The target was the C2 domain of mouse extended synaptotagmin-2.

Target sequence: PLGQIQLTIRHSSQRNKLIVVVHSCRNLIAFSEDGSDPYVRMYLLPDKRRSGRRKTHVSKKTLNPVFDQSFDFSVSLPEVQRRTLDVAVKNSGGFLSKDKGLLGKVLVVLASEELAKGWTQWY

Starting nanobody, numbered sequentially along the chain: EVQLVESGGGLVQPGGSLRLSCAASGFSDFSSYKIGWVRRAPGKGEELVARILIEFGVTYYADSVKGRFTISADISKNTAYLQMNSLRVEDTAVYYCARGGISPDSGGRFDIWGQGTLVTVSS

Folding the sequences together gives this model.
Amino acid sequence: PLGQIQLTIRHSSQRNKLIVVVHSCRNLIAFSEDGSDPYVRMYLLPDKRRSGRRKTHVSKKTLNPVFDQSFDFSVSLPEVQRRTLDVAVKNSGGFLSKDKGLLGKVLVVLASEELAKGWTQWY
Amino acid sequence: EVQLVESGGGLVQPGGSLRLSCAASGFSDFSSYKIGWVRRAPGKGEELVARILIEFGVTYYADSVKGRFTISADISKNTAYLQMNSLRVEDTAVYYCARGGISPDSGGRFDIWGQGTLVTVSS
């Protein structure tokens, strides 16, 4: 099976925040004999500014990283439902080309009535 | 002072069951953490057996224990549990309970460890 990422996604209207917990990935491709050094970075599109980017720590030498990191984005519920969460899993290894560092990518459309309750899903 | 105290270890025959407990004290917000069980067998390194992100109820299990072990938490008692069923000789180890944060700054690491409890599986 292809590499996957598990996320919990929820909107808290009390805090006016989209909350994204990056749990783990599984079955990532290896960039070397020692596996990969994956990390996850996210944008809440259309915002692509560096100030709006969220990144996990780097998990070294694994195809099945466990991150367990929670991030938030300040945004109202009506606004976030018009947005897309851009999630990429990347390798932090010593490659010269950034394009060769991509381990996986998913776009999560947030137009869902379930966003206030939240969900946990593999992608 | 923050402490984790394990209990429930002992001698059990193969195929038997044990329930480990991890009592937390000194936590200001127990549910905001992850709790993990890490085991160390003689001559082997440490293995993350299971962990739970308490607020979200999201669990992880090592492949070696999937289907046999269940991690849970009781917030009202500030206690996490590891139910170990269908025990095998290779499950013999000292089992440590550990706590970690899930904020972006935590890095996915465990920062507080218990003393360990010995589980011996033999006939």

No binding measurements were used here, and every structure and outcome is a prediction.

## Mutant 1

The first mutant combined L to F at position 53, F to Y at position 56 and S to V at position 103, and scored far below the starting design. Binder L53 had rested against target D68 and binder F56 against target T8 and V21, while S103 only grazed the surface. The mutant could not be placed reliably. A bulkier ring or an added hydroxyl may have disturbed the packing, but the effects could not be separated.

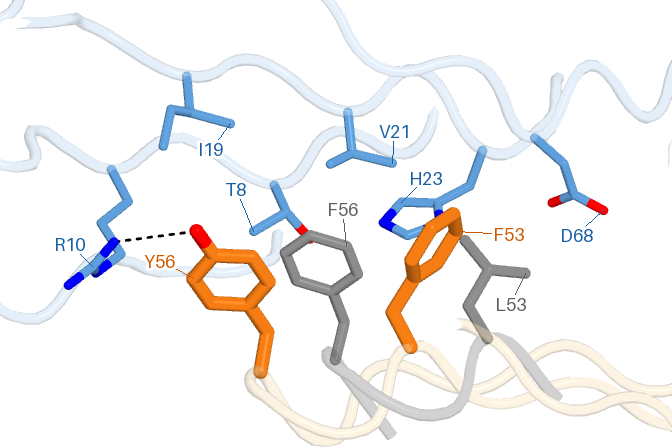
L to F at position 53 and F to Y at position 56 near target T8, V21 and D68, with old side chains gray, new ones orange and target residues blue. The close-ups each come from a single predicted structure, whose polar contacts are dashed; some don't hold up in repeat predictions, and the text doesn't count them.

## Mutant 2

With S to T at position 28, V to H at position 58 and G to L at position 107, the nanobody was predicted to bind better than the starting design and became the current lead. Where V58 had simply leaned on target H23, the polar H58 lay against target Q6 and H23 and hydrogen-bonded to both. Binder E55 gained salt bridges with target R10 and R15, and binder F56 reached target I19.

These gains may have outweighed the loss of a backbone hydrogen bond from position 107 to target H57 and of the contact between binder Y60 and target V66. Position 28 had no lasting contact in either form, and no single substitution could be credited.

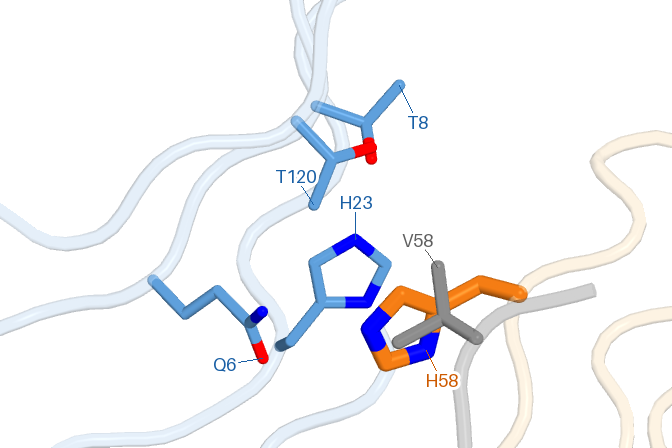
V to H at position 58, with target Q6, T8, H23 and T120.

## Mutant 3

Substituting K to S at position 34, F to W at position 56 and L to Y at position 107 put this mutant far below the current lead. K34 had formed a salt bridge with target D68, F56 had covered target I19 and V21, and L107 had only brushed target H57. No dependable complex emerged. Serine cannot replace a positive charge, and tryptophan may have been too large, so either could have contributed.

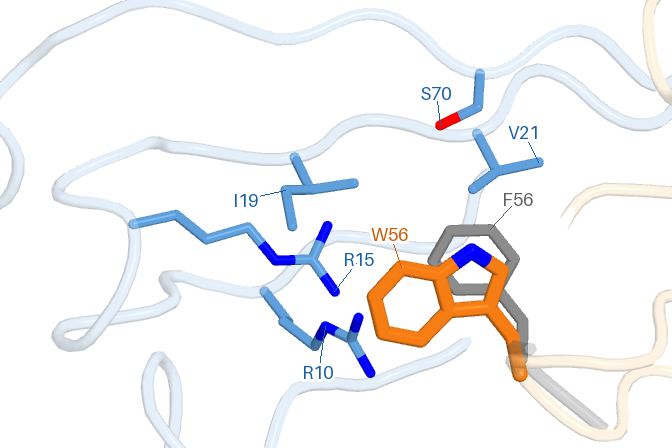
F to W at position 56, overlaid on the earlier design's pose near target I19 and V21.

## Mutant 4

This mutant joined I to P at position 54 with two reversions, H to V at position 58 and L to G at position 107. It scored above the current lead and replaced it. V58 still met target H23, although the histidine's hydrogen bonds and the salt bridges of binder E55 disappeared. Binder F56 exchanged target I19 for T8 and H23, and binder Y60 returned to target V66.

Position 54 made no persistent contact before or after, so any benefit from proline was presumably indirect, perhaps a stiffer CDR2 loop. Its effect was not isolated from the reversions. Only T28 and P54 now differed from the start.

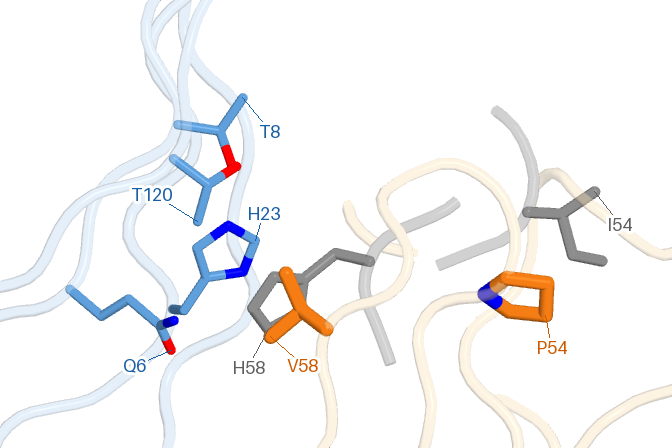
H to V at position 58 and I to P at position 54, with target Q6, T8 and H23.

## Mutant 5

Predicted binding was far worse than for the current lead after L to M at position 53, F to L at position 56 and V to H at position 58. All three original side chains had touched target H23, with F56 also spanning target T8 and V21. The mutant had no well-defined placement. Because H58 had been accommodated in mutant 2, the other substitutions were likelier causes, particularly the loss of the flat aromatic ring.

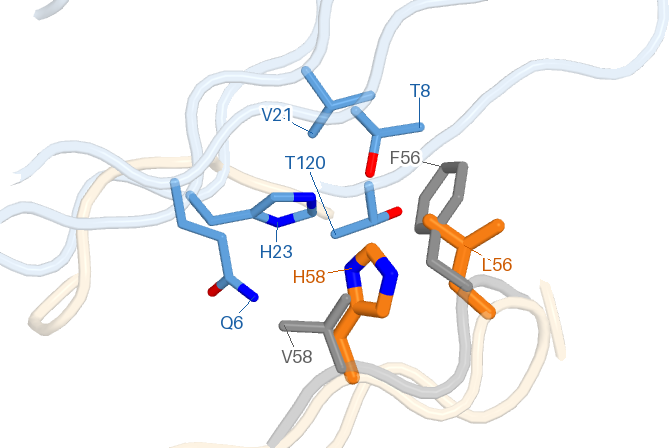
F to L at position 56 and V to H at position 58, superimposed on the earlier pose beside target T8, V21 and H23.

## Mutant 6

A single substitution, K to N at position 34, scored far below the current lead. Lysine had lain along target D68 and paired with its carboxylate, whereas the shorter, neutral asparagine yielded no credible complex. Since nothing else changed, the result pointed to a need for reach and positive charge here, which could also account for mutant 3.

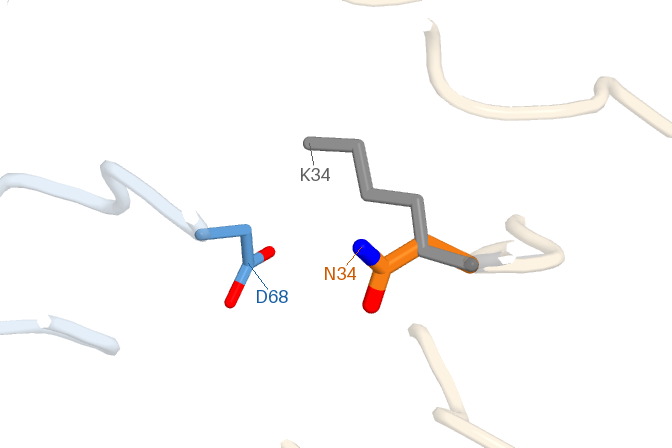
K to N at position 34, laid onto the earlier pose next to target D68.

## Mutant 7

The combination of R to Y at position 51, D to T at position 105 and S to N at position 106 was predicted to bind much worse than the current lead. The salt bridge from R51 to target D68 vanished, and the nanobody sat differently. Y51 now met target V21, T105 skimmed target K55 and F71, and N106 made a backbone hydrogen bond to target Q69. These new contacts apparently did not compensate for the original arrangement.

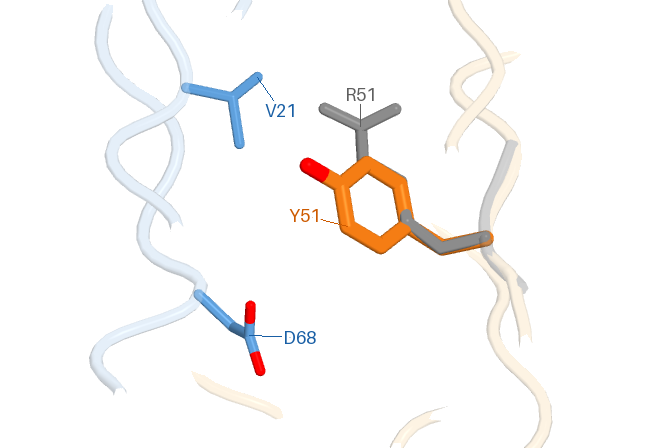
R to Y at position 51 near target V21 and D68, with the old binder laid onto the new pose.

## Mutant 8

Together, F to N at position 56, I to Y at position 102 and G to L at position 107 scored far below the current lead, leaving the binding geometry unresolved. Asparagine offered little to replace the ring lying across target T8, V21 and H23. I102 had sat against target D68 and S70, its backbone hydrogen-bonded to that of S70, and a larger tyrosine might have upset this pairing. L107, already present in an earlier lead, was less suspect.

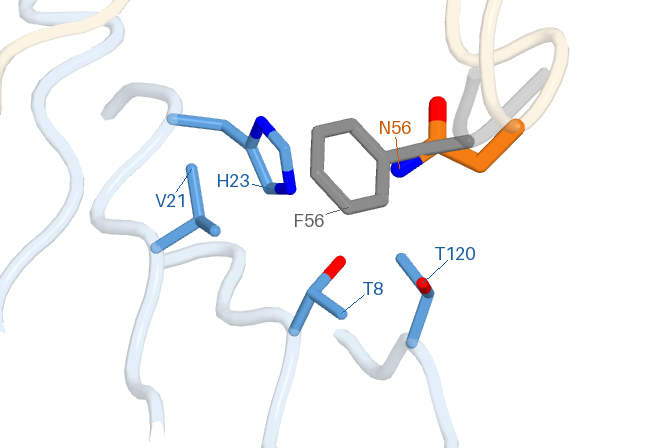
F to N at position 56, overlaid on the earlier pose with target T8, V21 and H23.

## Mutant 9

This mutant carried K to N at position 34, L to R at position 53 and D to S at position 105, and was predicted to bind far worse than the current lead. No trustworthy placement was found. L53 had contacted target H23 and D68, while D105 had no regular partner. N34 alone had already caused a large drop, and a positive charge at position 53 evidently did not rescue the lost salt bridge to target D68.

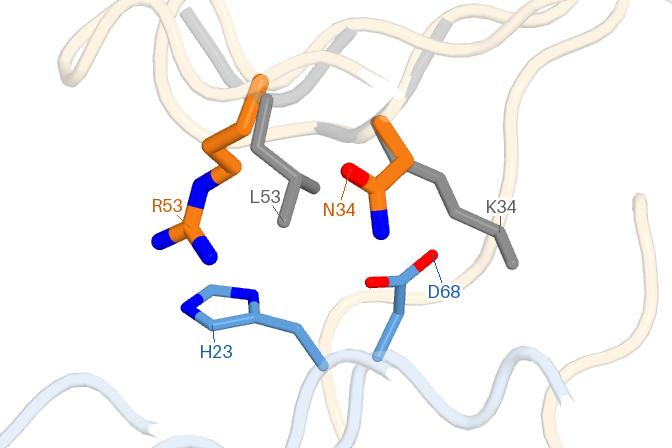
L to R at position 53 and K to N at position 34, set on the earlier pose beside target H23 and D68.

## Mutant 10

After S to T at position 103, the design scored about level with the current lead, which was retained. Serine and threonine both made only glancing contact with target Q69 and S70. The extra methyl group seemed to find neither an obstacle nor a useful surface, as might be expected at the margin of an interface.

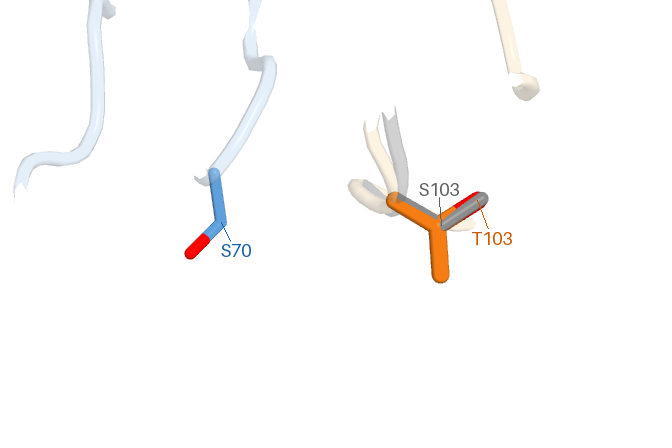
S to T at position 103, beside target S70.

## Mutant 11

Far worse binding than the current lead's was predicted for L to T at position 53, I to M at position 102 and S to G at position 106. The mutant found no convincing orientation. Threonine may have been too short to reproduce leucine's contacts with target H23 and D68. Flexible methionine, with a glycine nearby, could also have loosened the CDR3 segment paired with target S70, although S106 itself had held no stable contact.

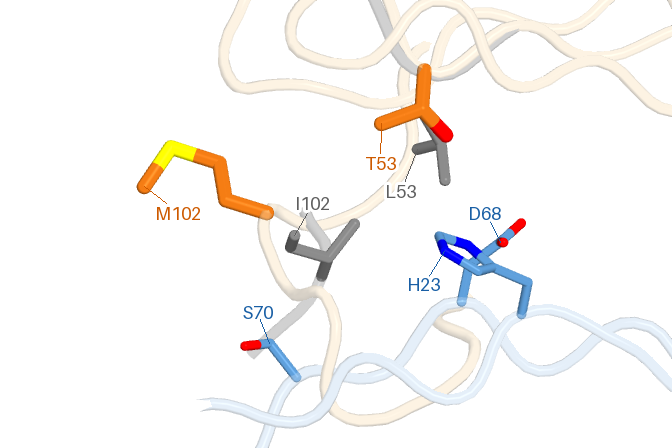
I to M at position 102 and L to T at position 53, placed on the earlier pose with target H23, D68 and S70.

## Mutant 12

On its own, F to T at position 56 scored far below the current lead. Phenylalanine had spanned target T8, V21 and H23, but threonine kept no consistent hold on the target. Binder L53 also lost target D68, and a new contact between binder V58 and target T120 did not make up the difference. This isolated substitution suggested that the target's strand surface needed a broad hydrophobic side chain.

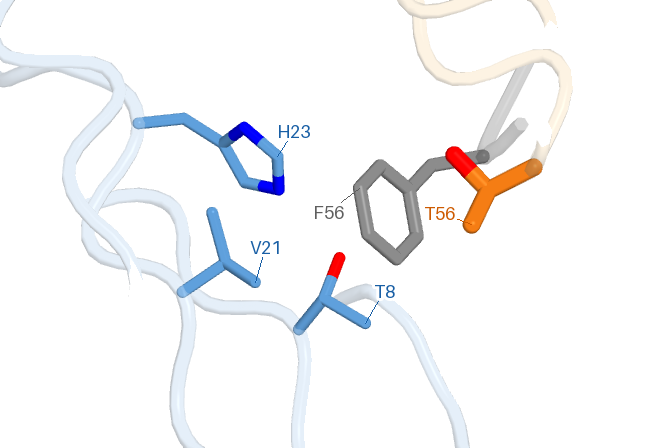
F to T at position 56, with target T8, V21 and H23.

## Mutant 13

The substitutions L to H at position 53, P to R at position 104 and G to H at position 108 left the design far below the current lead, with no reliable complex. Besides the packing of L53, they put CDR3 contacts at risk. P104 had rested on target S70 and F71 and made a backbone hydrogen bond to Q69, while the G108 backbone had bonded to that of target F67. Replacing proline and glycine may have reshaped this loop.

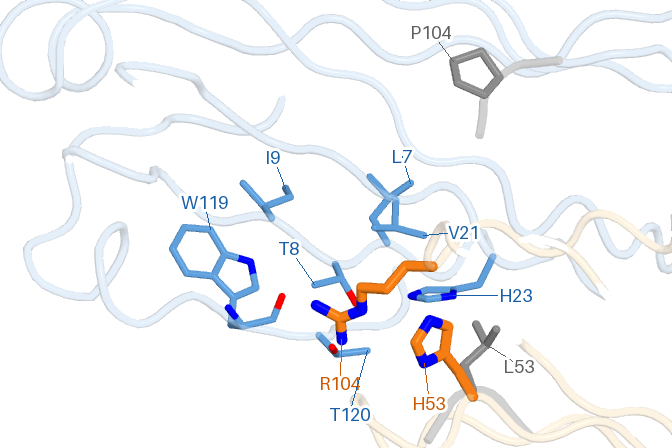
P to R at position 104 and L to H at position 53, overlaid on the earlier pose with target T8, V21, H23 and W119.

## Mutant 14

With D to P at position 105 alone, the nanobody was predicted to bind better and took over as the current lead. Neither residue engaged the target steadily, and the contacts changed elsewhere. Binder framework residue L48 met target V66, binder I102 reached target V21, and binder G108 formed a backbone-to-backbone hydrogen bond with target D68. Binder P104 gave up its hydrogen bond to target Q69 and its contact with F71.

Proline may have restrained CDR3 in a more suitable shape. Removing a negative charge could also have helped near an acidic target residue.

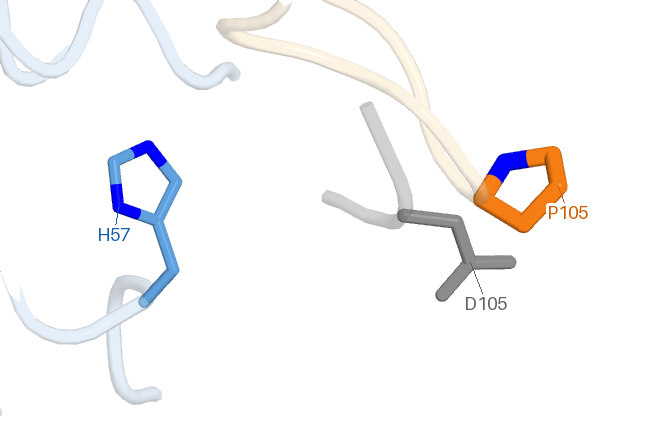
D to P at position 105, with target H57.

## Mutant 15

A mutant bearing R to S at position 51, L to I at position 53 and G to Q at position 101 scored far below the new lead. R51 had contacted target V66 and formed a salt bridge with D68, which serine scarcely reached. I53 preserved the contact with target D68, position 101 remained marginal, and binder F56 lost target H23. The missing arginine was the most plausible cause, though it was not tested alone here.

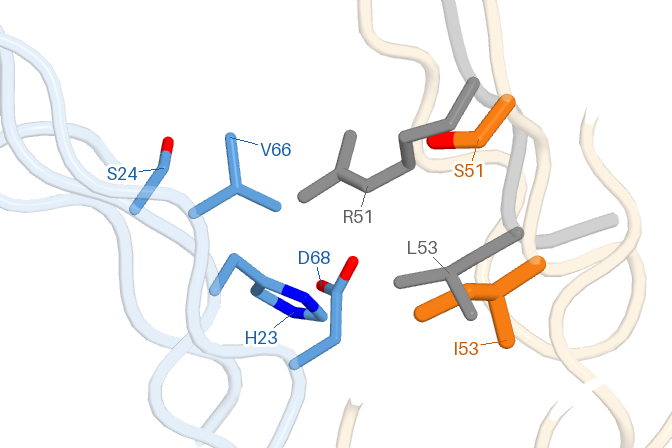
R to S at position 51 and L to I at position 53, near target H23, V66 and D68.

## Mutant 16

Changing R to L at position 51 made predicted binding far worse than that of the current lead, and the nanobody could not be positioned with any certainty. Leucine could in principle supply a nonpolar surface for target V66, but it had no charge for target D68. Hydrophobic contact alone therefore appeared insufficient.

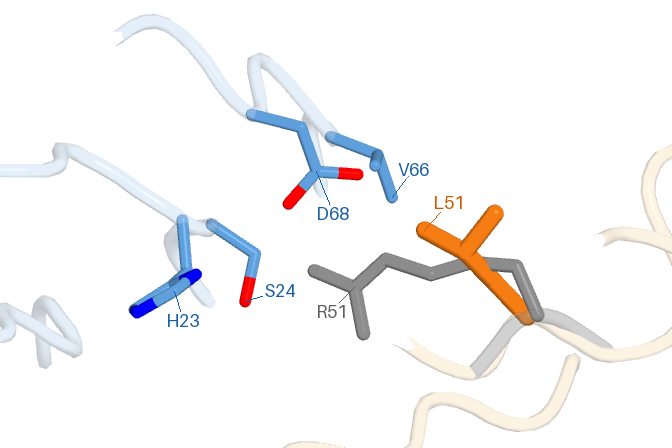
R to L at position 51, superimposed on the earlier pose with target H23, S24, V66 and D68.

## Mutant 17

The substitution R to K at position 51 scored far below the current lead. Although lysine kept the positive charge, no settled complex was obtained. Arginine is longer and ends in a flat guanidinium group with several hydrogen-bond donors, which may have let it pair with target D68 while lying against V66. A need for both shape and charge would also fit the tyrosine, serine and leucine results.

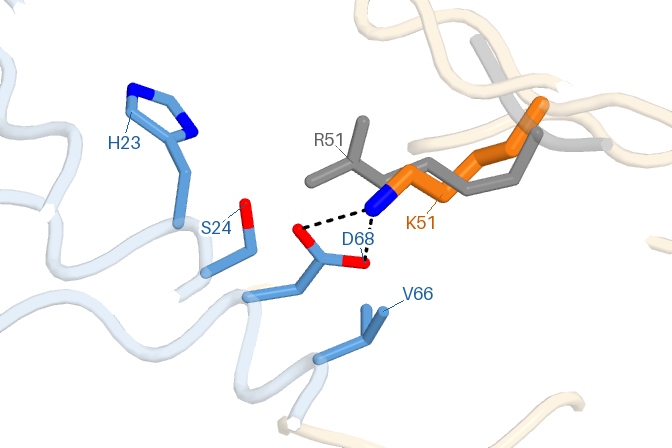
R to K at position 51, with target H23, S24, V66 and D68.

## Mutant 18

Combining P to I at position 54, G to E at position 101 and G to N at position 108 gave a design predicted to bind far worse than the current lead. Its placement was uncertain. G101 had lain just within reach of target D68, so glutamate may have been repelled, and a side chain at position 108 may have disrupted the backbone hydrogen bond to that aspartate. I54 had been compatible with earlier leads and seemed less likely to explain so large a drop.

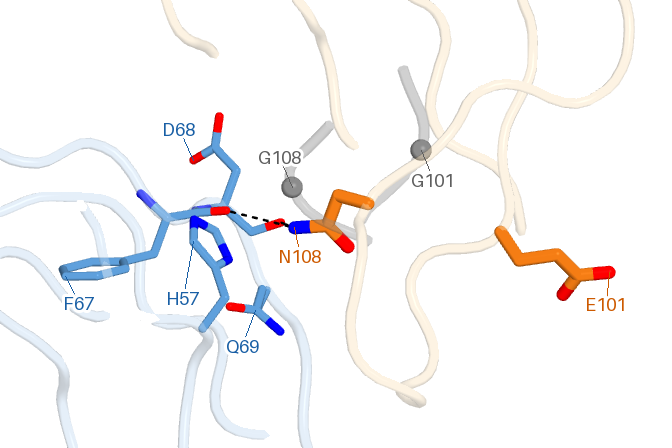
G to N at position 108 and G to E at position 101, with target H57, F67, D68 and Q69.

## The resulting design and the target's preferences

Mutant 14 was the best design overall and was predicted to bind far better than the start. It carried S to T at position 28, I to P at position 54 and D to P at position 105.

Final sequence: EVQLVESGGGLVQPGGSLRLSCAASGFTDFSSYKIGWVRRAPGKGEELVARILPEFGVTYYADSVKGRFTISADISKNTAYLQMNSLRVEDTAVYYCARGGISPPSGGRFDIWGQGTLVTVSS

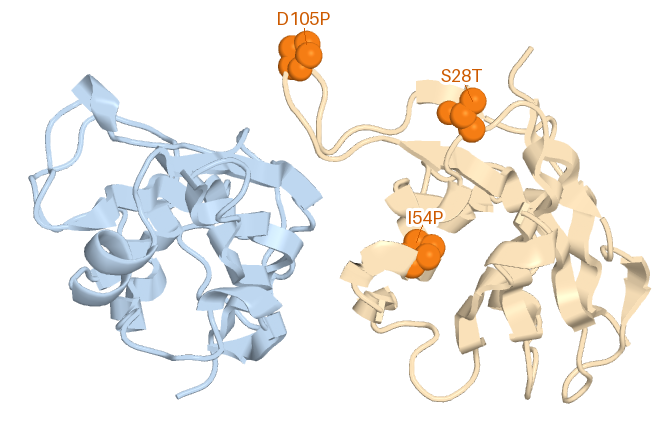
The whole final complex, with the target pale blue, the binder pale orange and side chains that differ from the start as orange spheres.

None of the retained substitutions made a steady contact, which suggested that the gain came from presenting existing interface residues more favorably. Only P105 was shown to help on its own.

The predictions favored a binder that surrounded target D68, with salt bridges from lysine at position 34 and specifically arginine at position 51, nonpolar contact from L53 and I102, and a backbone hydrogen bond from G108. They also favored phenylalanine at position 56 across target T8, V21 and H23. Binder L48 and Y60 on target V66, binder V58 on target Q6 and H23, and the backbone pairing of binder I102 with target S70 completed the interface. Position 103 accepted serine or threonine, and histidine at position 58 appeared in one lead.

The clearest changes to avoid were removing the charge at position 34, replacing R51 even with lysine, and putting a small polar residue in place of F56. Substitutions at binder L53, G101, I102, P104 and G108 were disfavored only in combinations, so the case for keeping each was weaker. Overall, the predictions favored preserving the charged and aromatic contacts while placing proline at nearby loop positions that did not themselves hold the target.